Fitting a nanobody to a Uma2 family endonuclease

The surface our nanobody covers is a largely hydrophobic patch of strands and neighbouring loops, with acidic side chains nearby and backbone groups free to form hydrogen bonds. It belongs to the target, a Uma2 family endonuclease from Spirulina major CCY15215.

Target sequence, possibly a single domain: MAPQVAFEILSPGNKKKDMETKFNFYQQHGIEEYYLYDPKKNRLQGWLRKGKKLEVISQMEGWESPRLGIKFSRIEGELALFYP

Starting nanobody: QVQLVETGGGLVQAGGSLRLSCAASGRTFGDYLMAWFRQAPGTEREFVALIIKNGWALYADSVKGRFVISRDNDKNMAYLQMNSLKSEDTAIYYCGAARSFTVTDPTRTLTDAYWGQGTQVTVSS

Structure prediction before any mutation:
């Protein structure tokens, strides 16, 4: 039920190939929303399923997850999760 | 007003398991995120896991695959199942409830958050 949303937080040592593998896995297994947060760069990326593919969310600031009903925001080097 | 009480801490050998419980009194969890943070001596408080009302959870990378957070909204309980424990997991574990959490800076806490008093987990090597 809740597994239709995947969220990954990068850690030291994560490789580009590992992240590509996770993205492809989630795309193939019906994940509706995928989020990737890099705490070192304070960068949040998101993708939404359109058909068979996950497509990039162009504006992440203030984004509200349709399935979770929570917002993700970057505040002064932090990732905050909150109910609107 | 919410009061949180953690239980289930203790001494365990490396590789072992513990289950922490967080009981709320005063009101239901329904609109709160629930989280576990931990703090070892000489370190800053560290995010461990959070869970939203529908059961979706987010974990710190250091515990992913070993810890499982859960909640029972009818009983106003949150849980942290800790498996494959390592000496690095030794800390005081705090349960928190808030409408928002910051999850990457252990020195920042939510001003409107409720916290328990903590429960000690000690993992012997």
């Amino acid at each position: 039920m809740a597994p239709q949303v995947a969220f990954e937080i990068l850690s030291p040592g994560n490789k580009k190939k590992d992240m590509e593998t996770k993205f492809n896995f989630y795309q193939q297994h019906g994940i509706e929303e995928y989020y990737l947060y890099d705490p070192k760069k304070n960068r949040l990326q998101g993708w939404l399923r359109k058909g068979k593919k996950l497509e990039v969310i162009s504006q992440m600031e203030g984004w509200e997850s349709p399935r979770l009903g929570i917002k993700f925001s970057r505040i002064e080097g932090e990732l905050a999760l909150f109910y609107p | 007003q919410v009061q949180l009480v953690e239980t289930g801490g203790g001494l365990v050998q490396a590789g072992g398991s513990l289950r922490l419980s967080c009981a709320a009194s005063g009101r239901t969890f329904g609109d709160y995120l629930m989280a576990w943070f931990r703090q070892a001596p000489g370190t800053e408080r560290e995010f461990v896991a959070l869970i939203i009302k529908n059961g979706w959870a987010l974990y710190a990378d250091s515990v992913k695959g070993r810890f499982v957070i859960s909640r029972d909204n009818d009983k106003n309980m949150a849980y942290l199942q800790m498996n494959s424990l390592k000496s690095e997991d030794t800390a005081i574990y705090y349960c928190g409830a808030a409408r928002s959490f910051t999850v990457t800076d252990p020195t920042r806490t939510l001003t409107d958050a409720y916290w328990g008093q903590g429960t000690q987990v000690t993992v012997s090597s």

Every structure and change in binding here is computed rather than measured. Numbering runs sequentially along each chain, not by an antibody scheme. Each mutant is compared with the reference, the best design so far.

At the start, binder L33 in CDR1 rests against target L81 and Y83. In CDR2, I52, W56 and L58 cover target V5, F7, I9 and L68. In CDR3, R99, F101 and V103 pair their backbones with target Y83, L81 and L79.

1. Would a mutant with D to N at position 31 and A to I at position 57 be preferred over the reference? Result: No, the reference is predicted to bind better. D31 only grazes target Y83, and A57 has no steady partner. The mutant sits differently, with N31 brushing target I9, P12 and P39, and I57 brushing L79, A80 and L81. We keep the starting design.

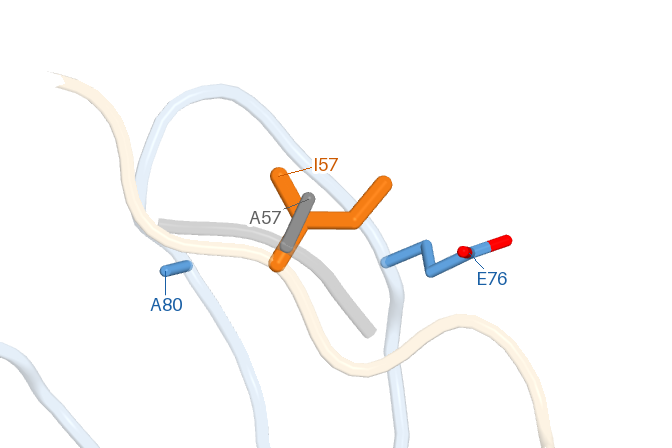
A to I at position 57 near target E76 and A80, with the old binder laid onto the new pose (old side chain gray, new orange, target blue). Only one of the repeated predictions is pictured each time, with dashes for its possible hydrogen bonds; the description keeps to bonds found in a majority of the models.

2. If W to Y at position 56 and T to S at position 104 were the only differences, would binding stay the same? Result: No, predicted binding falls sharply. W56 lies against target V5, F7 and L68 and hydrogen-bonds to the V5 backbone, while T104 bonds to target E78. Both substitutions look conservative, yet the mutant cannot be placed reliably, so its contacts are unknown.

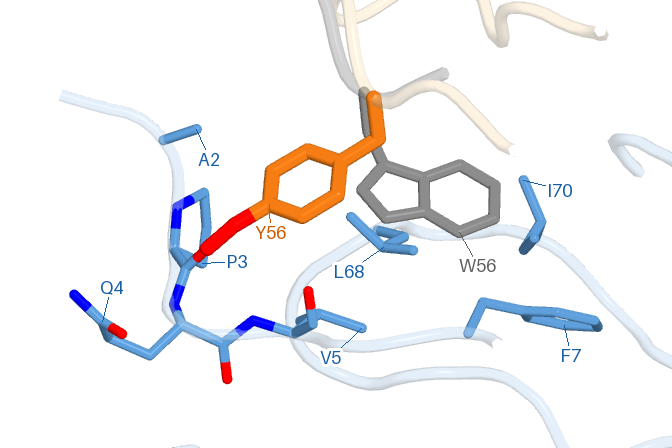
W to Y at position 56, among target V5, F7 and L68.

3. With I to L at position 52 and L to V at position 58, does the nanobody bind more tightly? Result: No, it is predicted to bind far less tightly. In the reference, I52 meets target L68, and L58 meets target F7 and I9. No dependable pose emerges for the mutant. Both positions stay hydrophobic, so branching or reach may matter at one or both.

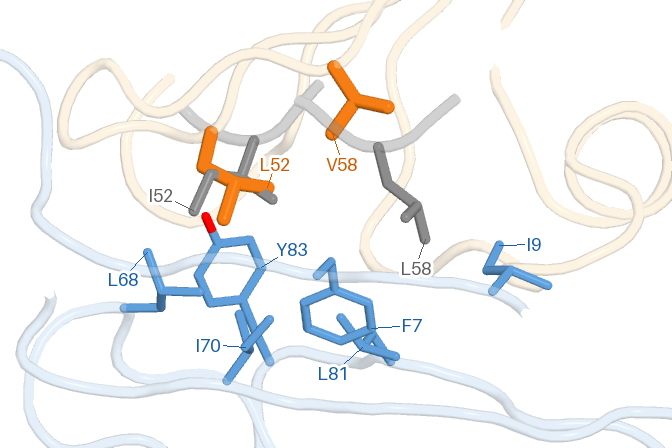
I to L at position 52 and L to V at position 58, with target F7, I9 and L68.

4. How do L to F at position 33 and R to K at position 108 change binding? Result: They boost predicted binding. F33 keeps the leucine's contacts with target L81 and Y83 and adds I70 and F82, suggesting that the ring fills this hydrophobic patch better. The salt bridge from position 108 moves from target E76 to E78. Elsewhere, binder N54 and W56 reach target P3, though hydrogen bonds to target S11 and Y83 are lost. Neither substitution earns sole credit, and both enter the new reference.

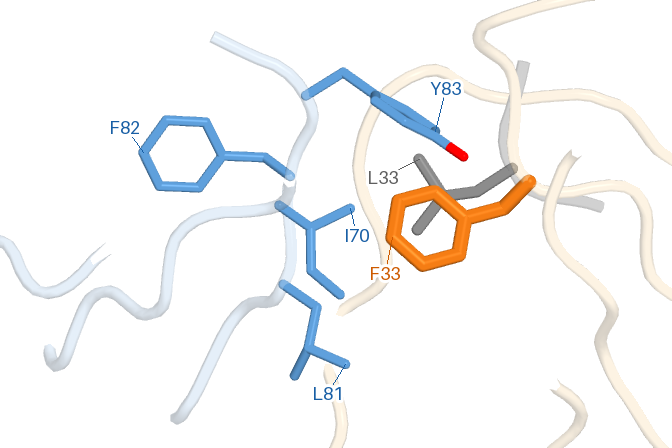
L to F at position 33, with target I70, L81, F82 and Y83.

5. Which label fits L to Y at position 58 with F to H at position 101: beneficial, detrimental or neutral? Result: Strongly detrimental, in the prediction. L58 leans on target F7, and F101 pairs its backbone with target L81. The mutant has no trustworthy placement. Histidine could make the same backbone bond, so the cost may lie in the added polarity or altered shape of either side chain.

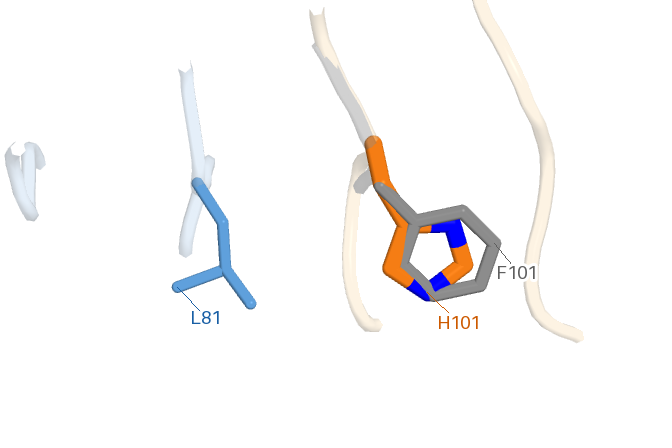
F to H at position 101, beside target L81.

6. What do F to W at position 33 and F to L at position 101 do to recognition of the target? Result: Predicted recognition suffers greatly. W33 touches the same target residues as F33, and L101 keeps the backbone bond to target L81. Binder D31 loses target Y83 and R99 loses its bond to target P84, while binder K53 regains one to Y83. These modest shifts do not explain so large a drop.

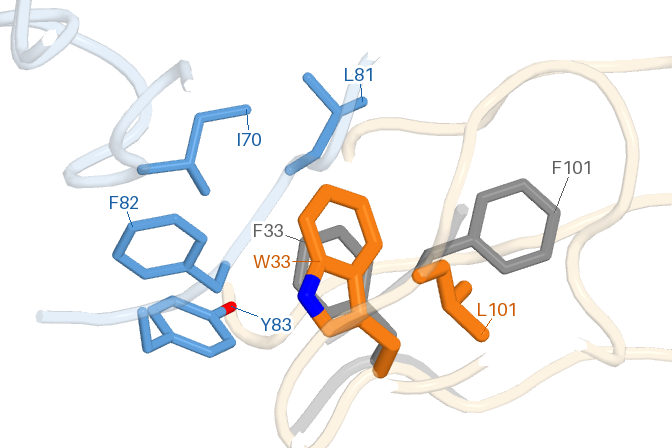
F to W at position 33 and F to L at position 101, with target I70, L81, F82 and Y83.

7. Would W to L at position 56, F to Y at position 101 and V to K at position 103 be preferred for engaging the target? Result: No, the reference is predicted to bind far better. Its W56 spans target P3, V5, F7, L68 and L81, F101 bonds to L81, and V103 nestles among target F7, I9, L79 and L81. The mutant finds no convincing pose. Burying a lysine's charge there is a plausible cost, though it is not tested alone.

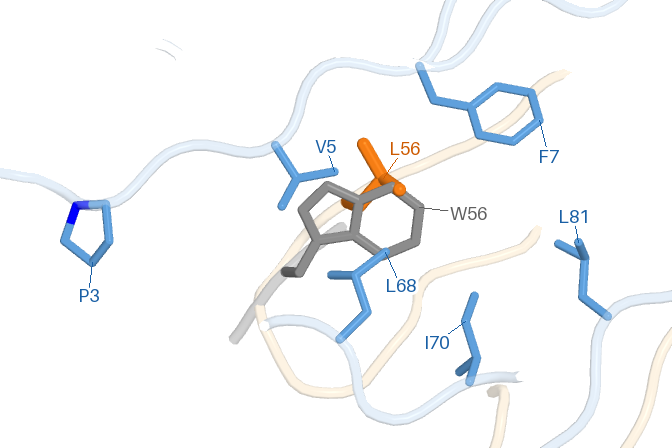
W to L at position 56, among target P3, V5, F7 and L68.

8. Would binding stay the same with F to W at position 33, F to M at position 101 and V to L at position 103? Result: No, it is expected to decrease greatly. W33 loses target Y83, although M101 preserves the backbone bond to target L81. L103 still touches target F7 and L81 but gives up I9 and L79, including the backbone bond to L79. Both tryptophan mutants fare badly, but both also replace F101, so the cause stays open.

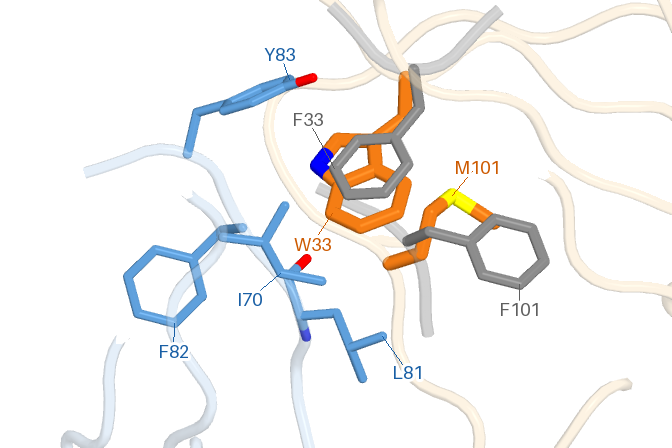
F to W at position 33 and F to M at position 101, with target I70, L81, F82 and Y83.

9. Does a mutant with Y to L at position 32, F to L at position 33 and T to Y at position 102 bind more tightly? Result: No, less tightly, as modelled. Position 32 only skims target Y83 either way, and Y102 adds target A80 to the contact with E78. L33 retreats from target I70 and F82. That loss may outweigh the gains, which include binder L50 against target L81.

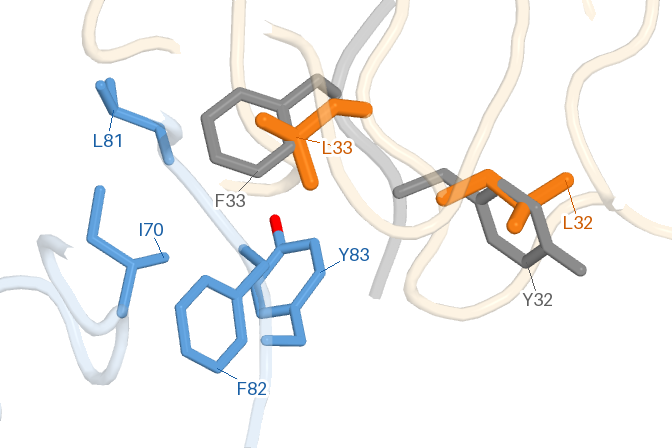
F to L at position 33 and Y to L at position 32, with target I70, L81, F82 and Y83.

10. How do F to R at position 33, W to F at position 56 and D to N at position 105 change binding? Result: They severely erode predicted binding. N105 would remove a negative charge near target E78. However, R33 would bring charge to the hydrophobic patch around target L81, and F56 lacks the ring NH that can bond to the target V5 backbone. Without a reliable pose, these remain inferences.

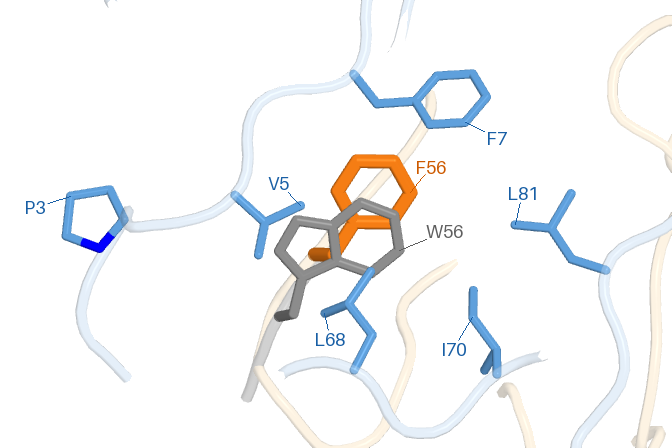
W to F at position 56, among target P3, V5, F7 and L68.

11. Are R to K at position 99 and V to M at position 103 together beneficial, detrimental or neutral? Result: Neutral, with predicted binding about the same. K99 keeps the backbone pairing with target Y83 but loses the bond to P84. M103 keeps the pairing with target L79 and trades L81 for Y37. Preserved backbone bonds and a hydrophobic residue at 103 may explain the tolerance. The reference stays.

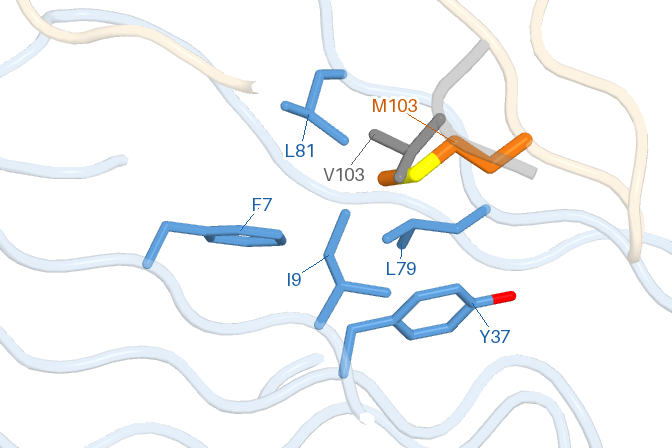
V to M at position 103, with target F7, I9, Y37, L79 and L81.

12. How is recognition affected by Y to I at position 32 and F to N at position 33? Result: It is predicted to suffer badly. Y32 has only glancing contact with target Y83, whereas F33 sits against target I70, L81, F82 and Y83. The mutant's position is uncertain, but a small polar amide seems a poor replacement for that ring. The substitution at 32 may also contribute.

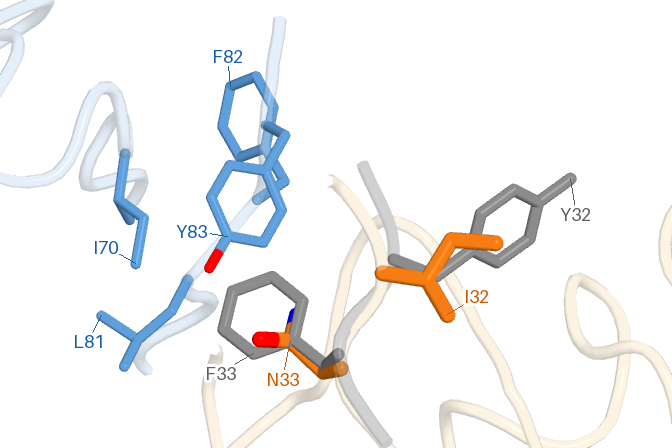
F to N at position 33 and Y to I at position 32, with target I70, L81, F82 and Y83.

13. Would F to D at position 33 with G to F at position 55 be preferred over the reference? Result: No, the reference has far better computed binding. G55 just brushes target A2, and the mutant yields no clear pose to show where a ring would go. Aspartate at 33 would put a carboxylate by target I70 and L81, where shedding its water is probably costly.

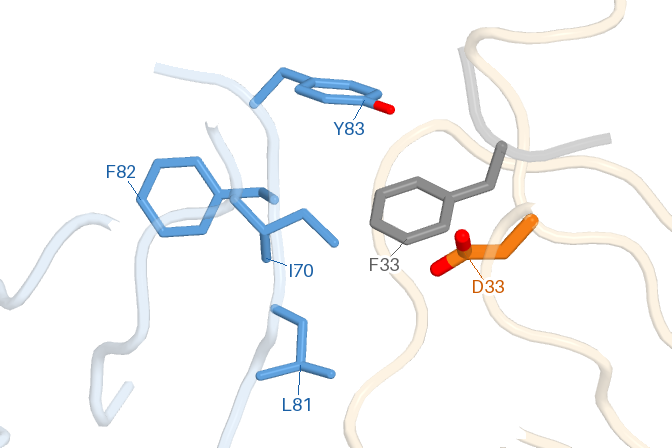
F to D at position 33, with target I70, L81, F82 and Y83.

14. If we change N to V at position 54, W to F at position 56 and V to P at position 103, does binding remain the same? Result: No, it is predicted to decrease. V54 gains target L68 but loses the hydrogen bond to the R67 backbone. F56 loses target P3, L81 and the bond to V5. P103, having no backbone NH, loses the bond to target L79, and also leaves F7. The missing hydrogen bonds plausibly contribute to the decline.

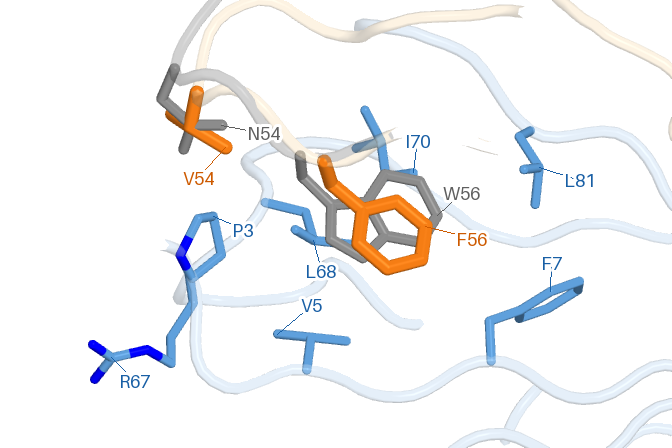
W to F at position 56 and N to V at position 54, with target P3, V5, R67 and L68.

15. With G to D at position 55, W to L at position 56 and A to I at position 57, does the nanobody bind more tightly? Result: Yes, more tightly, as modelled. Where glycine hardly engages, D55 pairs its backbone with target Q4 and V5 and forms a salt bridge with R67. L56 keeps only target V5 and L68 and loses the tryptophan's hydrogen bond, while I57 gains target P3. L56 and I57 each appeared in a losing mutant, which hints that D55 or the combination matters, without isolating either. All three enter the reference.

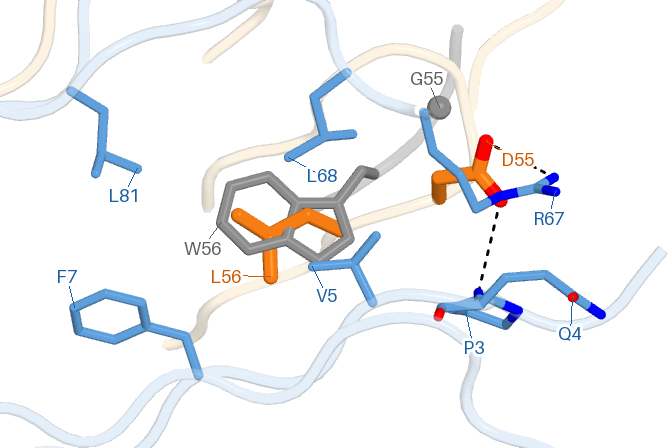
W to L at position 56 and G to D at position 55, with target Q4, V5, R67 and L68.

16. How do A to G at position 98 and K to R at position 108 change binding? Result: They boost predicted binding. Position 98 has no steady target contact before or after. R108 gives up the lysine's salt bridge with target E78 and lies against I9. Elsewhere, binder I52 reaches target I70, L56 reaches target F7, and S100 bonds to the target L81 backbone, while binder R99 and T104 lose bonds to target P84 and L79. Glycine may let CDR3 settle differently, but the contacts give no clear cause. Both substitutions are kept.

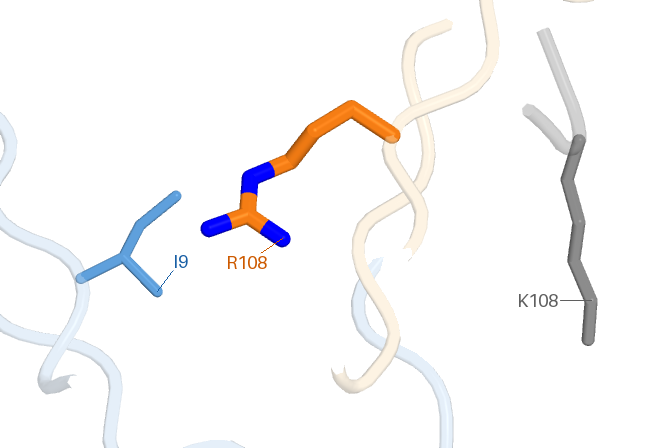
K to R at position 108 near target I9, with the old binder laid onto the new pose.

Mutant 16 is the best design overall and is predicted to bind far better than the start. It carries F33, D55, L56, I57 and G98, with position 108 back to its original arginine.

Final nanobody: QVQLVETGGGLVQAGGSLRLSCAASGRTFGDYFMAWFRQAPGTEREFVALIIKNDLILYADSVKGRFVISRDNDKNMAYLQMNSLKSEDTAIYYCGAGRSFTVTDPTRTLTDAYWGQGTQVTVSS

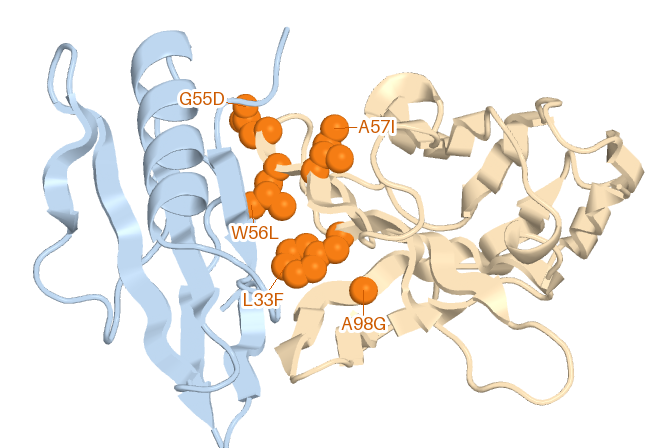
The whole final complex, with the target pale blue, the binder pale orange and side chains that differ from the start as orange spheres.

So what does this target want from a binder? The predictions favor hydrophobic contact framed by backbone pairing: binder positions 99, 101 and 103 along target Y83, L81 and L79, and position 55 along target Q4 and V5. They favor phenylalanine at 33 against target I70, L81, F82 and Y83, and aspartate at 55 near target R67, accompanied by aliphatic I52, L56, I57 and L58. Phenylalanine is best retained at 101, while 103 suits valine and appears to tolerate methionine. Glycine at 98 and arginine at 108 are favored as a pair.

Because every mutant combines substitutions, the warnings are inferences. The predictions disfavor polar, charged or oversized residues at 33, lysine, leucine or proline at 103, and replacing W56 without the accompanying substitutions at 55 and 57. Even conservative swaps at 52 and 58 call for care, since this surface appears to need the right shape as well as hydrophobicity.